Substitutions in a Minibinder Against a Bacillus YopX Family Protein

The target is a YopX family protein from Bacillus.

Target sequence: MTNLHYRVWDGEQMHYWDDEGISLTIKNDGSWFLWHYADGCVVSSGDKDAVLMWGTGVKDDEGKMIYPSDDIEYYIGTFTLLTHEREKIRLTKRIFISKGNHDIPLGYGENLKVIGNLYEKSNRINKEAAE

Starting minibinder sequence: SKNKLSEEDQKNLLKILKSSIKLILSGDEAAFKEAKKALTMVHKKFIEDANKEVLESYKEGYTKAYKKVKSPERKEFLKELLKKVEEVLAQ

Predicted complex (target, then binder):
């Protein structure tokens, strides 16, 4: 059975397709509603900060599905001739799914790891120095 | 607007350039293979997001290396990468 990989940002927390008790309704006009069996409608497309995201179909090296707005960590290996040492140089990229697919991450011999996303990032925490 | 690389990522792109150019100029085949791997990934995932200063450094580095290498294979590799950097700069 193939599952629909989605996640929904409700303005405060993220909900994933495989969280217990949730389901997603999508109407023909593109509006949508996220339900929880105990709570009823959690969030919908009509809510100001609500964002529905579909999985890209690509998983990181730990098997984690990559979604739009994820922050992805790459390591590019370099070699220092003088010392014969290898160094791994870190690069990060936030994933956007626009009209092209060139933003979908593909590893070329390097580790690929989801390290956060636009919505759950601690950048608010960092600016405020504490949470 | 467009995804923008952090200042740290921009610095790291320059570090990759400097290391890779040294490897290409070394004449060693294993070193060239490593440089190709690193620069191919940079061009595939990051070069279009690099700021103008980094792109100009890539252009200069590739141009200088192109003049120094003698191998036709290394010249062709550098030429292809330089062409891509110039295309991004023209945008």
């Amino acid at each position: 059975m193939t599952n629909l990989h989605y996640r929904v940002w409700d303005g405060e927390q993220m909900h994933y397709w495989d969280d217990e008790g949730i389901s997603l309704t999508i109407k023909n006009d593109g509006s949508w509603f996220l339900w929880h069996y105990a709570d009823g409608c959690v969030v919908s497309s009509g809510d100001k900060d609500a964002v529905l995201m579909w999985g890209t179909g690509v998983k990181d090296d730990e098997g984690k599905m990559i979604y739009p707005s994820d922050d992805i960590e790459y390591y590019i290996g370099t070699f220092t001739l003088l010392t014969h040492e290898r160094e791994k140089i870190r690069l990060t990229k936030r994933i956007f799914i626009s009209k092209g697919n060139h933003d979908i991450p593909l590893g070329y011999g390097e580790n690929l790891k989801v390290i956060g996303n636009l919505y759950e990032k601690s950048n608010r925490i960092n600016k405020e120095a504490a949470e | 607007s467009k995804n923008k690389l952090s200042e740290e990522d921009q610095k790291n792109l320059l570090k990759i350039l400097k290391s890779s150019i040294k490897l290409i100029l070394s004449g060693d085949e294993a070193a060239f293979k490593e440089a190709k791997k690193a620069l191919t990934m940079v061009h595939k995932k990051f070069i279009e997001d690099a700021n103008k200063e980094v792109l100009e450094s890539y252009k200069e580095g590739y141009t200088k290396a192109y003049k120094k290498v003698k191998s036709p294979e290394r010249k062709e590799f550098l030429k292809e990468l330089l062409k891509k950097v110039e295309e991004v700069l023209a945008q």

All structures and effects on binding described here are computed, and none has been tested by experiment.

The first mutant carries K45N+F46E, both in the binder's second helix. K45 lies against the target's Y74 and forms backbone hydrogen bonds with K93 and I104, while F46 contacts the target's Y74, L91 and K93. The mutant ranks far better than the starting design and becomes the parent, the design on which further mutants are built and against which they are judged. N45 rests on the target's P105, and E46 hydrogen-bonds to Y74 while still touching L91. A salt bridge from the binder's D49 to K93 is lost. Removing a positive charge and adding a negative one near the target's K93 may help, as may the bond to the tyrosine, but the two substitutions cannot be credited separately.

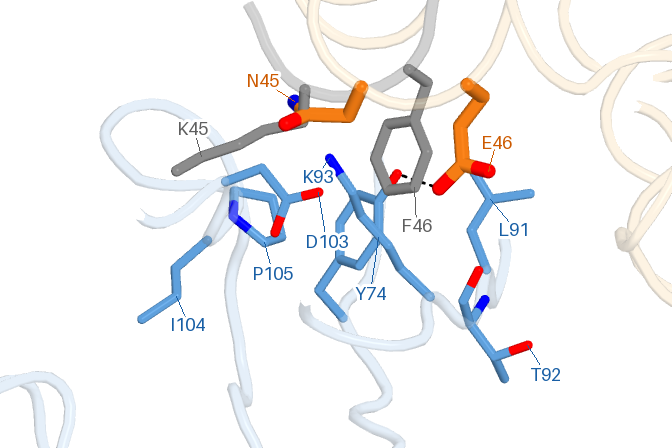
K45N+F46E near the target's Y74, L91, K93 and P105, with old side chains in gray, new ones in orange and target residues in blue. Dashes in these pictures mark polar contacts in a single prediction; the text counts only contacts that most of the models share.

In N12E+K37R, the first-helix residue N12 starts out touching the target's I89 and hydrogen-bonding to the backbone of R90, and K37 in the second helix leans on the target's Y108. This pair ranks far worse, and the model cannot place the binder reliably. Glutamate lacks the hydrogen-bond donor of asparagine, which could matter against a strand backbone, although the cause remains uncertain.

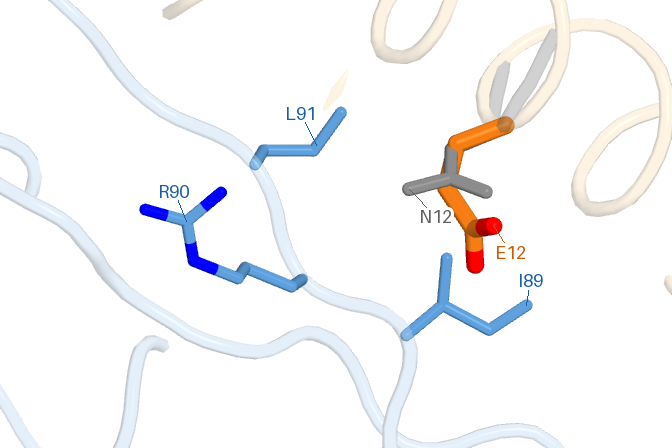
N12E, overlaid on the parent's pose, beside the target's I89, R90 and L91.

K15A+L23V+A31I alters both of these helices. K15 forms a salt bridge with the target's E87 and contacts I89, L23 lies against the target's F79 and L81, and A31 only grazes L81. The mutant scores about level with the parent, which is retained. The salt bridge disappears and V23 keeps only L81, but I31 now reaches both F79 and L81. Added nonpolar contact at position 31 may offset the losses.

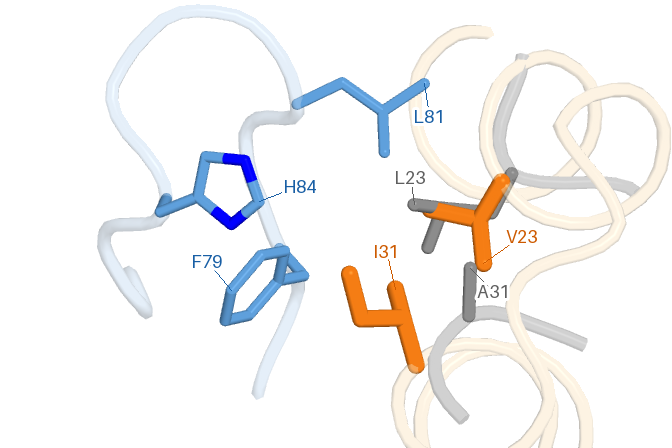
L23V+A31I near the target's F79 and L81.

The substitutions L13A+N45T replace a first-helix leucine that meets the target's L91 and the asparagine that rests on P105. The predicted effect is strongly negative. A13 makes no lasting contact, T45 trades P105 for a hydrogen bond to the target's Y74, and the binder's E34 loses its salt bridge with R86. The new hydrogen bond apparently cannot make up for what is lost.

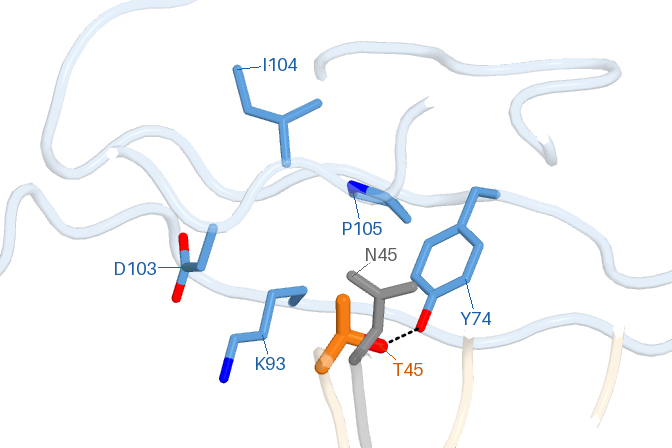
N45T among the target's Y74, K93 and P105.

Next comes I16M+E46V. I16, in the first helix, nestles among the target's I76, I89 and L91, and E46 hydrogen-bonds to Y74 and touches L91. The combination scores far below the parent and yields no dependable binding arrangement. Valine cannot supply the side-chain hydrogen bond, and flexible methionine may fill the nonpolar site less well than isoleucine; either could be responsible.

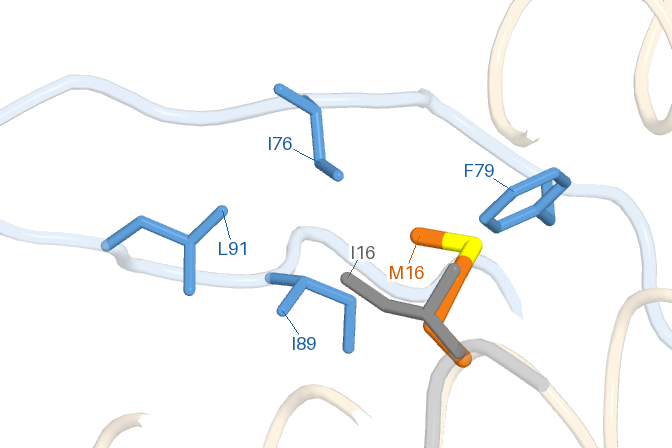
I16M with the target's I76, I89 and L91.

E8S+D9Q changes adjacent acidic residues in the first helix. E8 pairs with the target's R90, while D9 contacts L91 and hydrogen-bonds to both the backbone and the side chain of T92. The change is computed to be highly unfavorable. The binder's position becomes uncertain, so the new contacts cannot be read, but removing both negative charges beside this strand is a plausible cause.

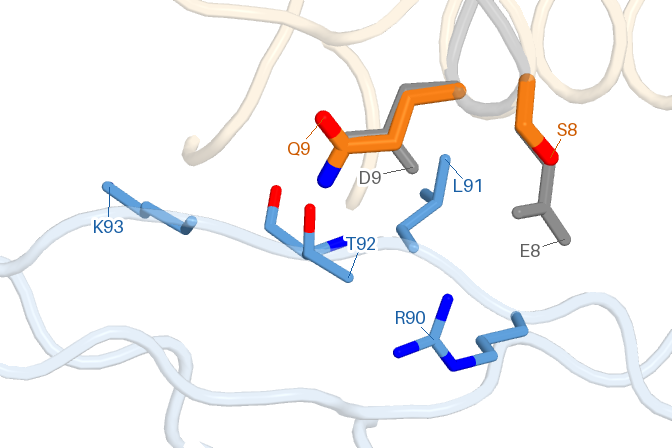
E8S+D9Q, superimposed on the parent's pose, along the target's R90, L91 and T92.

D9L+K22V replaces the same T92-bonded aspartate, together with a first-helix lysine that brushes the target's L81. The mutant ranks worse than the parent. L9 keeps the contact with L91 but cannot form the hydrogen bonds to T92, and V22 has no consistent partner. Since K22 makes so little contact, the aspartate is the likelier loss.

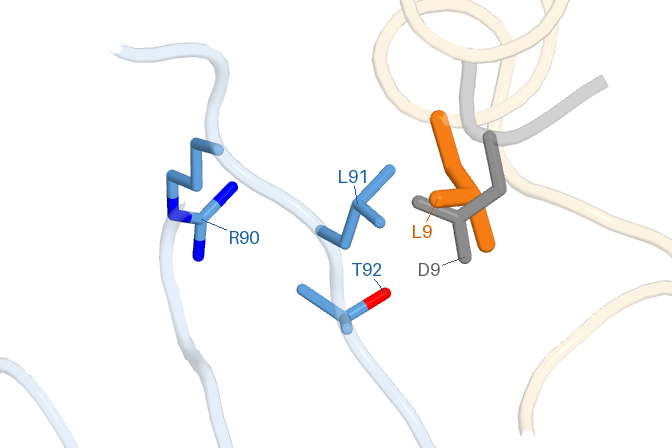
D9L next to the target's R90, L91 and T92.

In S20N+M41F, the first-helix serine has no regular contact with the target, whereas M41 in the second helix lies against the target's Y74, I76 and Y108. The predicted effect is positive, and this mutant becomes the parent. F41 keeps the methionine's partners and extends to P105, L106 and G109, and the binder's A38 also settles against Y108. N20 only skims the target's T78. The substitutions are not tested apart, but a broad aromatic ring filling a largely nonpolar site between strand and loop is the likeliest explanation.

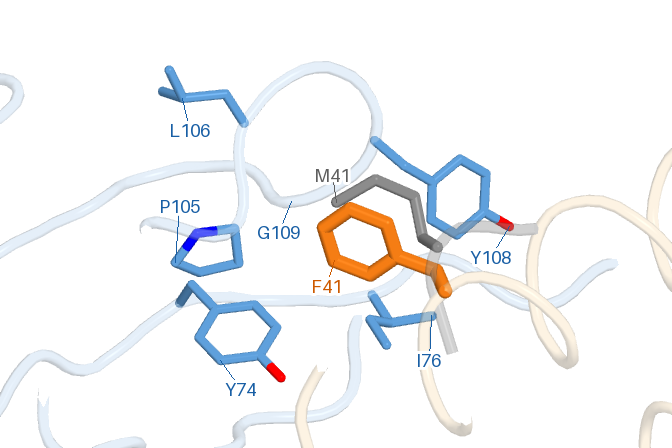
M41F surrounded by the target's Y74, I76, P105, L106, Y108 and G109.

S19K+E46F replaces a first-helix serine that touches the target's T78 and the glutamate bonded to Y74. It scores below the new parent. K19 gains a salt bridge with the target's E87, but F46 contacts only L91. The binder's F41 also loses L106, and N45 loses a hydrogen bond that it makes to the target's K93 in this parent. The disturbance around position 46 seems to outweigh the added ion pair.

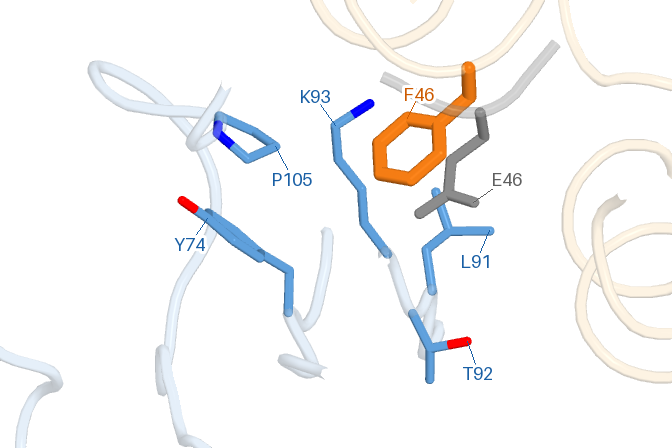
E46F near the target's Y74, L91 and K93.

The triple mutant D9N+L14I+E46F alters the residues bonded to the target's T92 and Y74, plus a first-helix leucine with no stable target contact. It ranks far worse. N9 preserves the hydrogen bonds to T92, and I14 stays clear of the target. F46 touches Y74 and L91 without the hydrogen bond, and the F41 contact with L106 and the N45 bond to K93 again vanish. The drop is larger than with S19K+E46F, hinting that the charge of D9 matters beyond its hydrogen bonds.

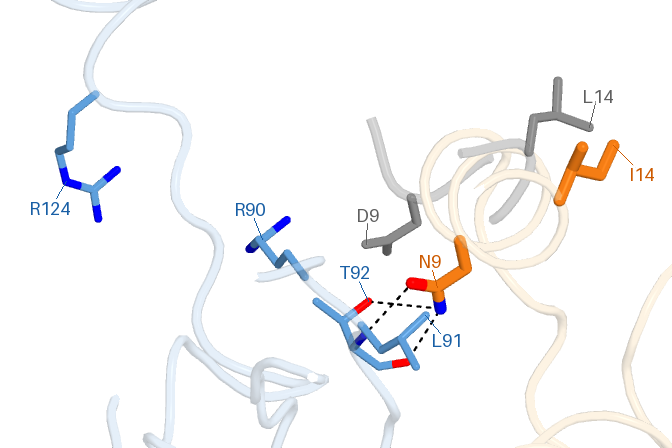
D9N+L14I with the target's R90, L91 and T92.

A30Y+E46L enlarges a second-helix alanine that makes no sustained contact and again replaces the partner of the target's Y74. The pair is computed to be unfavorable. Y30 reaches the target's F79, but L46 touches only L91, and the binder's L13 and I16 both lose contact with that leucine. F41 also leaves L106. The new aromatic contact probably does not repay this looser packing.

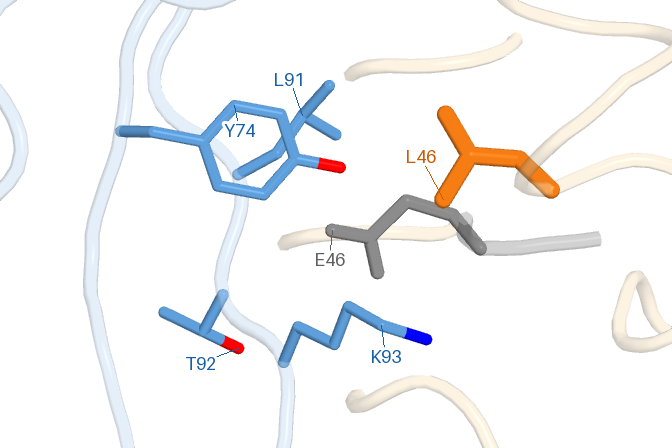
E46L beside the target's Y74, L91 and K93.

In E8Y+A31V+A38I, the original residues are the glutamate paired with the target's R90, the alanine at the edge of L81 and the alanine against Y108. The predicted effect is essentially neutral, so the parent stays. Y8 lies against R90 in place of the salt bridge, V31 contacts F79 and L81, and I38 keeps Y108. The binder's E34 slips off F79, and F41 off L106. Gains and losses may cancel, and the E8 salt bridge appears dispensable in this setting.

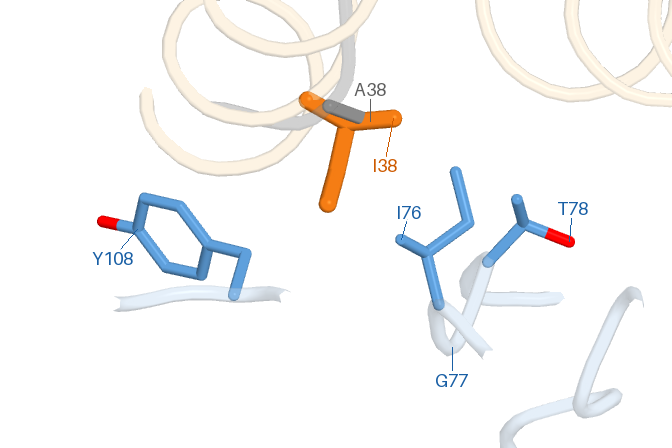
A38I near the target's I76, T78 and Y108.

D9Q+E46F replaces the acids that hydrogen-bond to the target's T92 and Y74. The mutant falls far below the parent in score. Q9 still makes the bonds to T92, and F46 contacts Y74, L91 and K93, although its hydrogen bond to Y74 and that of N45 to K93 are absent. As with D9N, preserving the T92 bonds is not enough, which suggests a role for negative charge at one or both positions.

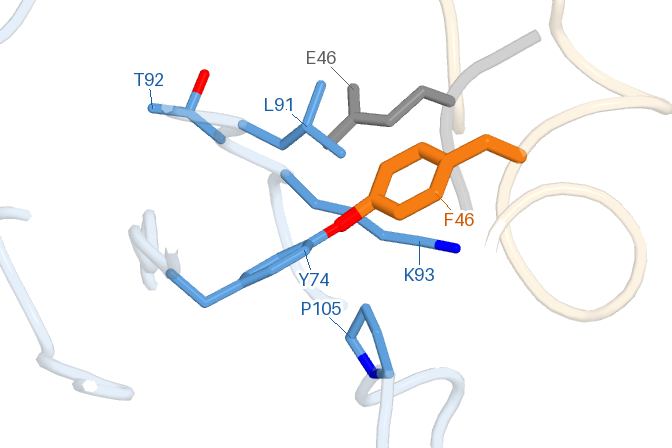
E46F with the target's Y74, L91, K93 and P105.

N20M+E46M puts methionine in place of the asparagine skimming the target's T78 and the glutamate bonded to Y74. The result is a large negative effect on predicted binding. M20 makes fuller contact with T78, but M46 retains only L91, and the binder's N45 no longer bonds to K93. Methionine has roughly the reach of glutamate, so length alone seems insufficient at position 46.

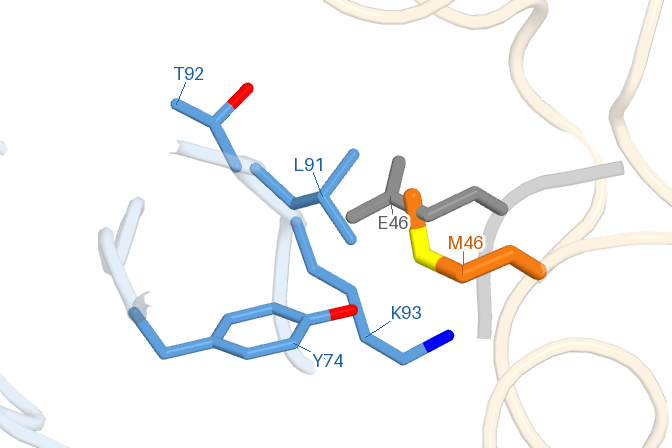
E46M beside the target's Y74, L91 and K93.

N3L+A31P+E46M combines that substitution of the Y74 partner with changes to N3, in a loop touching the target's R94, and A31, which grazes L81. This mutant ranks much worse than the parent. L3 keeps R94 and P31 contacts L81, but M46 is again left with L91. The binder's L13 loses L91, and F41 loses L106 and G109. Proline may add to the cost by straining the second helix.

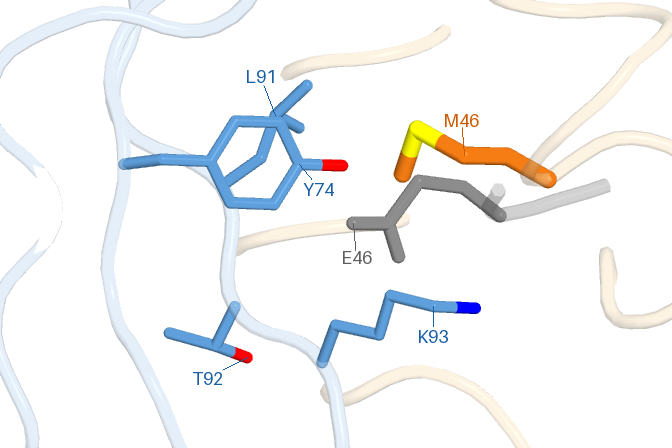
E46M near the target's Y74, L91, T92 and K93.

F41M+N45K+E46F restores the starting residues at these second-helix positions. In the parent, F41 spans the target's Y74, I76 and the loop around Y108, N45 bonds to K93, and E46 bonds to Y74. The reversal is computed to be very unfavorable. M41 touches only Y74 and P105. K45 contacts I104 and P105 and bonds to K93 through its backbone, and F46 meets Y74, L91 and K93 without a hydrogen bond. The outcome supports the view that this group of positions underlies the earlier gains.

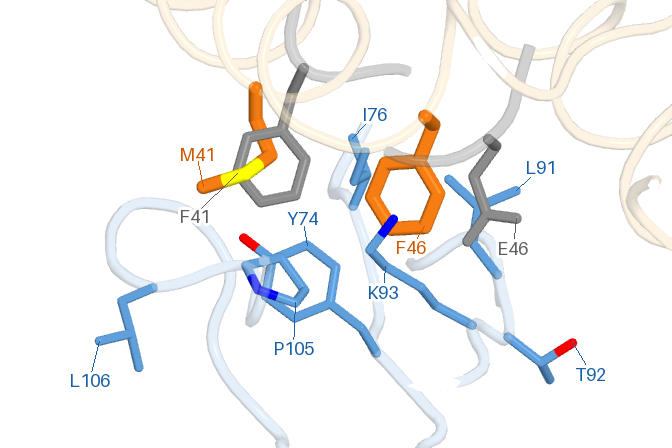
F41M+E46F among the target's Y74, I76, L91, K93 and P105.

In S6K+D9H+E34M, S6 is a loop residue with no persistent target contact, D9 bonds to the target's T92, and E34 in the second helix touches F79 and pairs with R86. The mutant scores far below the parent, with no trustworthy placement on the target. Removing two acids and adding a lysine may disfavor a surface bearing R86 and R90, but no individual cause can be identified.

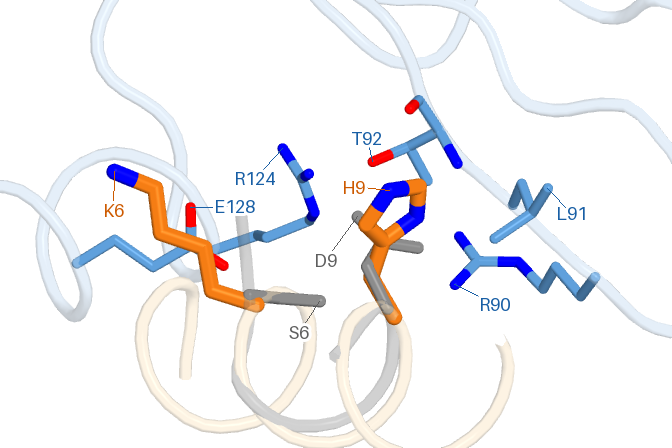
S6K+D9H, laid over the parent's pose, near the target's R90, L91 and T92.

K22Q+A31F+Y58F changes the lysine and alanine that lightly touch the target's L81, along with a third-helix tyrosine that has no regular target contact. The mutant ranks better and takes over as parent. F31 lies against the target's F79 and L81, while the binder's E34 gives up F79. Q22 still only brushes L81, and F58 remains off the interface. The ring at position 31 is a plausible source of the gain. However, isoleucine and valine reach the same partners in mutants with no net benefit, so either its larger aromatic surface or the accompanying substitutions may make the difference.

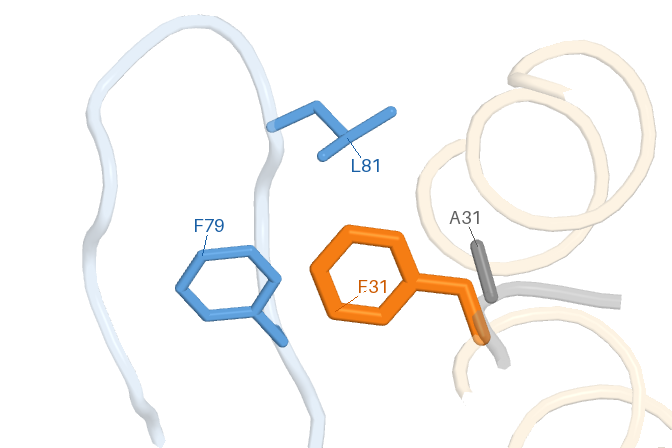
A31F with the target's F79 and L81.

S19K+Q22E alters a serine that now lightly touches the target's T78, F79 and T80, and the glutamine at the edge of L81. The ranking is about unchanged, and the parent is kept. K19 contacts T78 and hydrogen-bonds to T80, while E22 remains marginal. The added contacts bring no evident benefit. Tolerance of K19 here also points toward E46F as the liability in S19K+E46F.

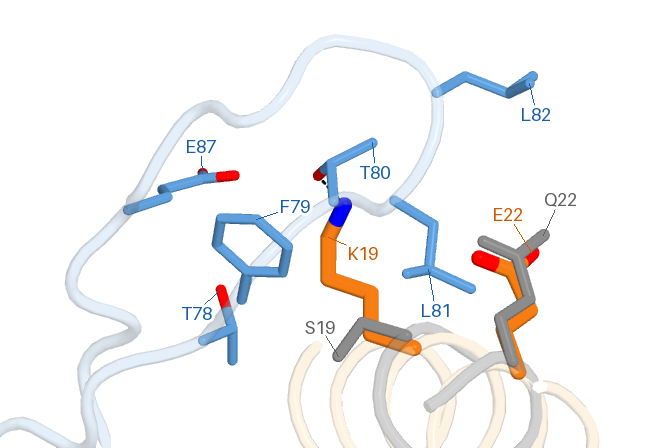
S19K+Q22E near the target's T78, T80, L81 and E87.

The best design overall carries S20N+K22Q+A31F+M41F+K45N+F46E+Y58F. It ranks far better than the starting design, and its interface is predicted with confidence.

Final sequence: SKNKLSEEDQKNLLKILKSNIQLILSGDEAFFKEAKKALTFVHKNEIEDANKEVLESFKEGYTKAYKKVKSPERKEFLKELLKKVEEVLAQ

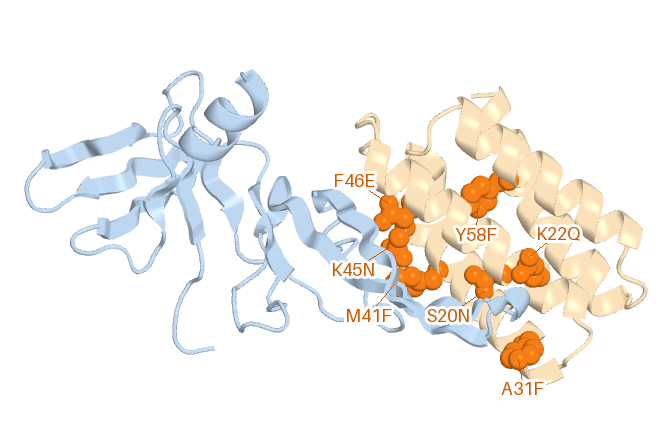
The final complex, with the target in pale blue, the binder in pale orange and side chains that differ from the start as orange spheres.

Against this target, the predictions favor a binder that combines well-placed polar groups with broad nonpolar contact. The second helix does best with glutamate at position 46, hydrogen-bonded to the target's Y74, and asparagine at 45, beside K93 and P105. Phenylalanine is favored at 41, between the target's Y74, I76 and the loop from P105 to G109, and more tentatively at 31, against F79 and L81. In the first helix, the predictions favor keeping aspartate at 9 for the target's T92, asparagine at 12 for the backbone of R90, and the aliphatic L13 and I16 over L91 and, for I16, I89. The binder's E34 pairs with R86, and K37 and A38 border Y108. Its salt bridges from E8 and K15 appear more negotiable, as do the side chains at 19 and 22.

The clearest things to avoid are a nonpolar residue at binder position 46 and loss of the aspartate at 9, even to an amide that keeps its hydrogen bonds. Every mutant with either change ranks below its parent, whatever contacts it gains elsewhere. Because substitutions always come in combination, these recurring patterns are firmer predictions than the effect assigned to any one residue in a single mutant.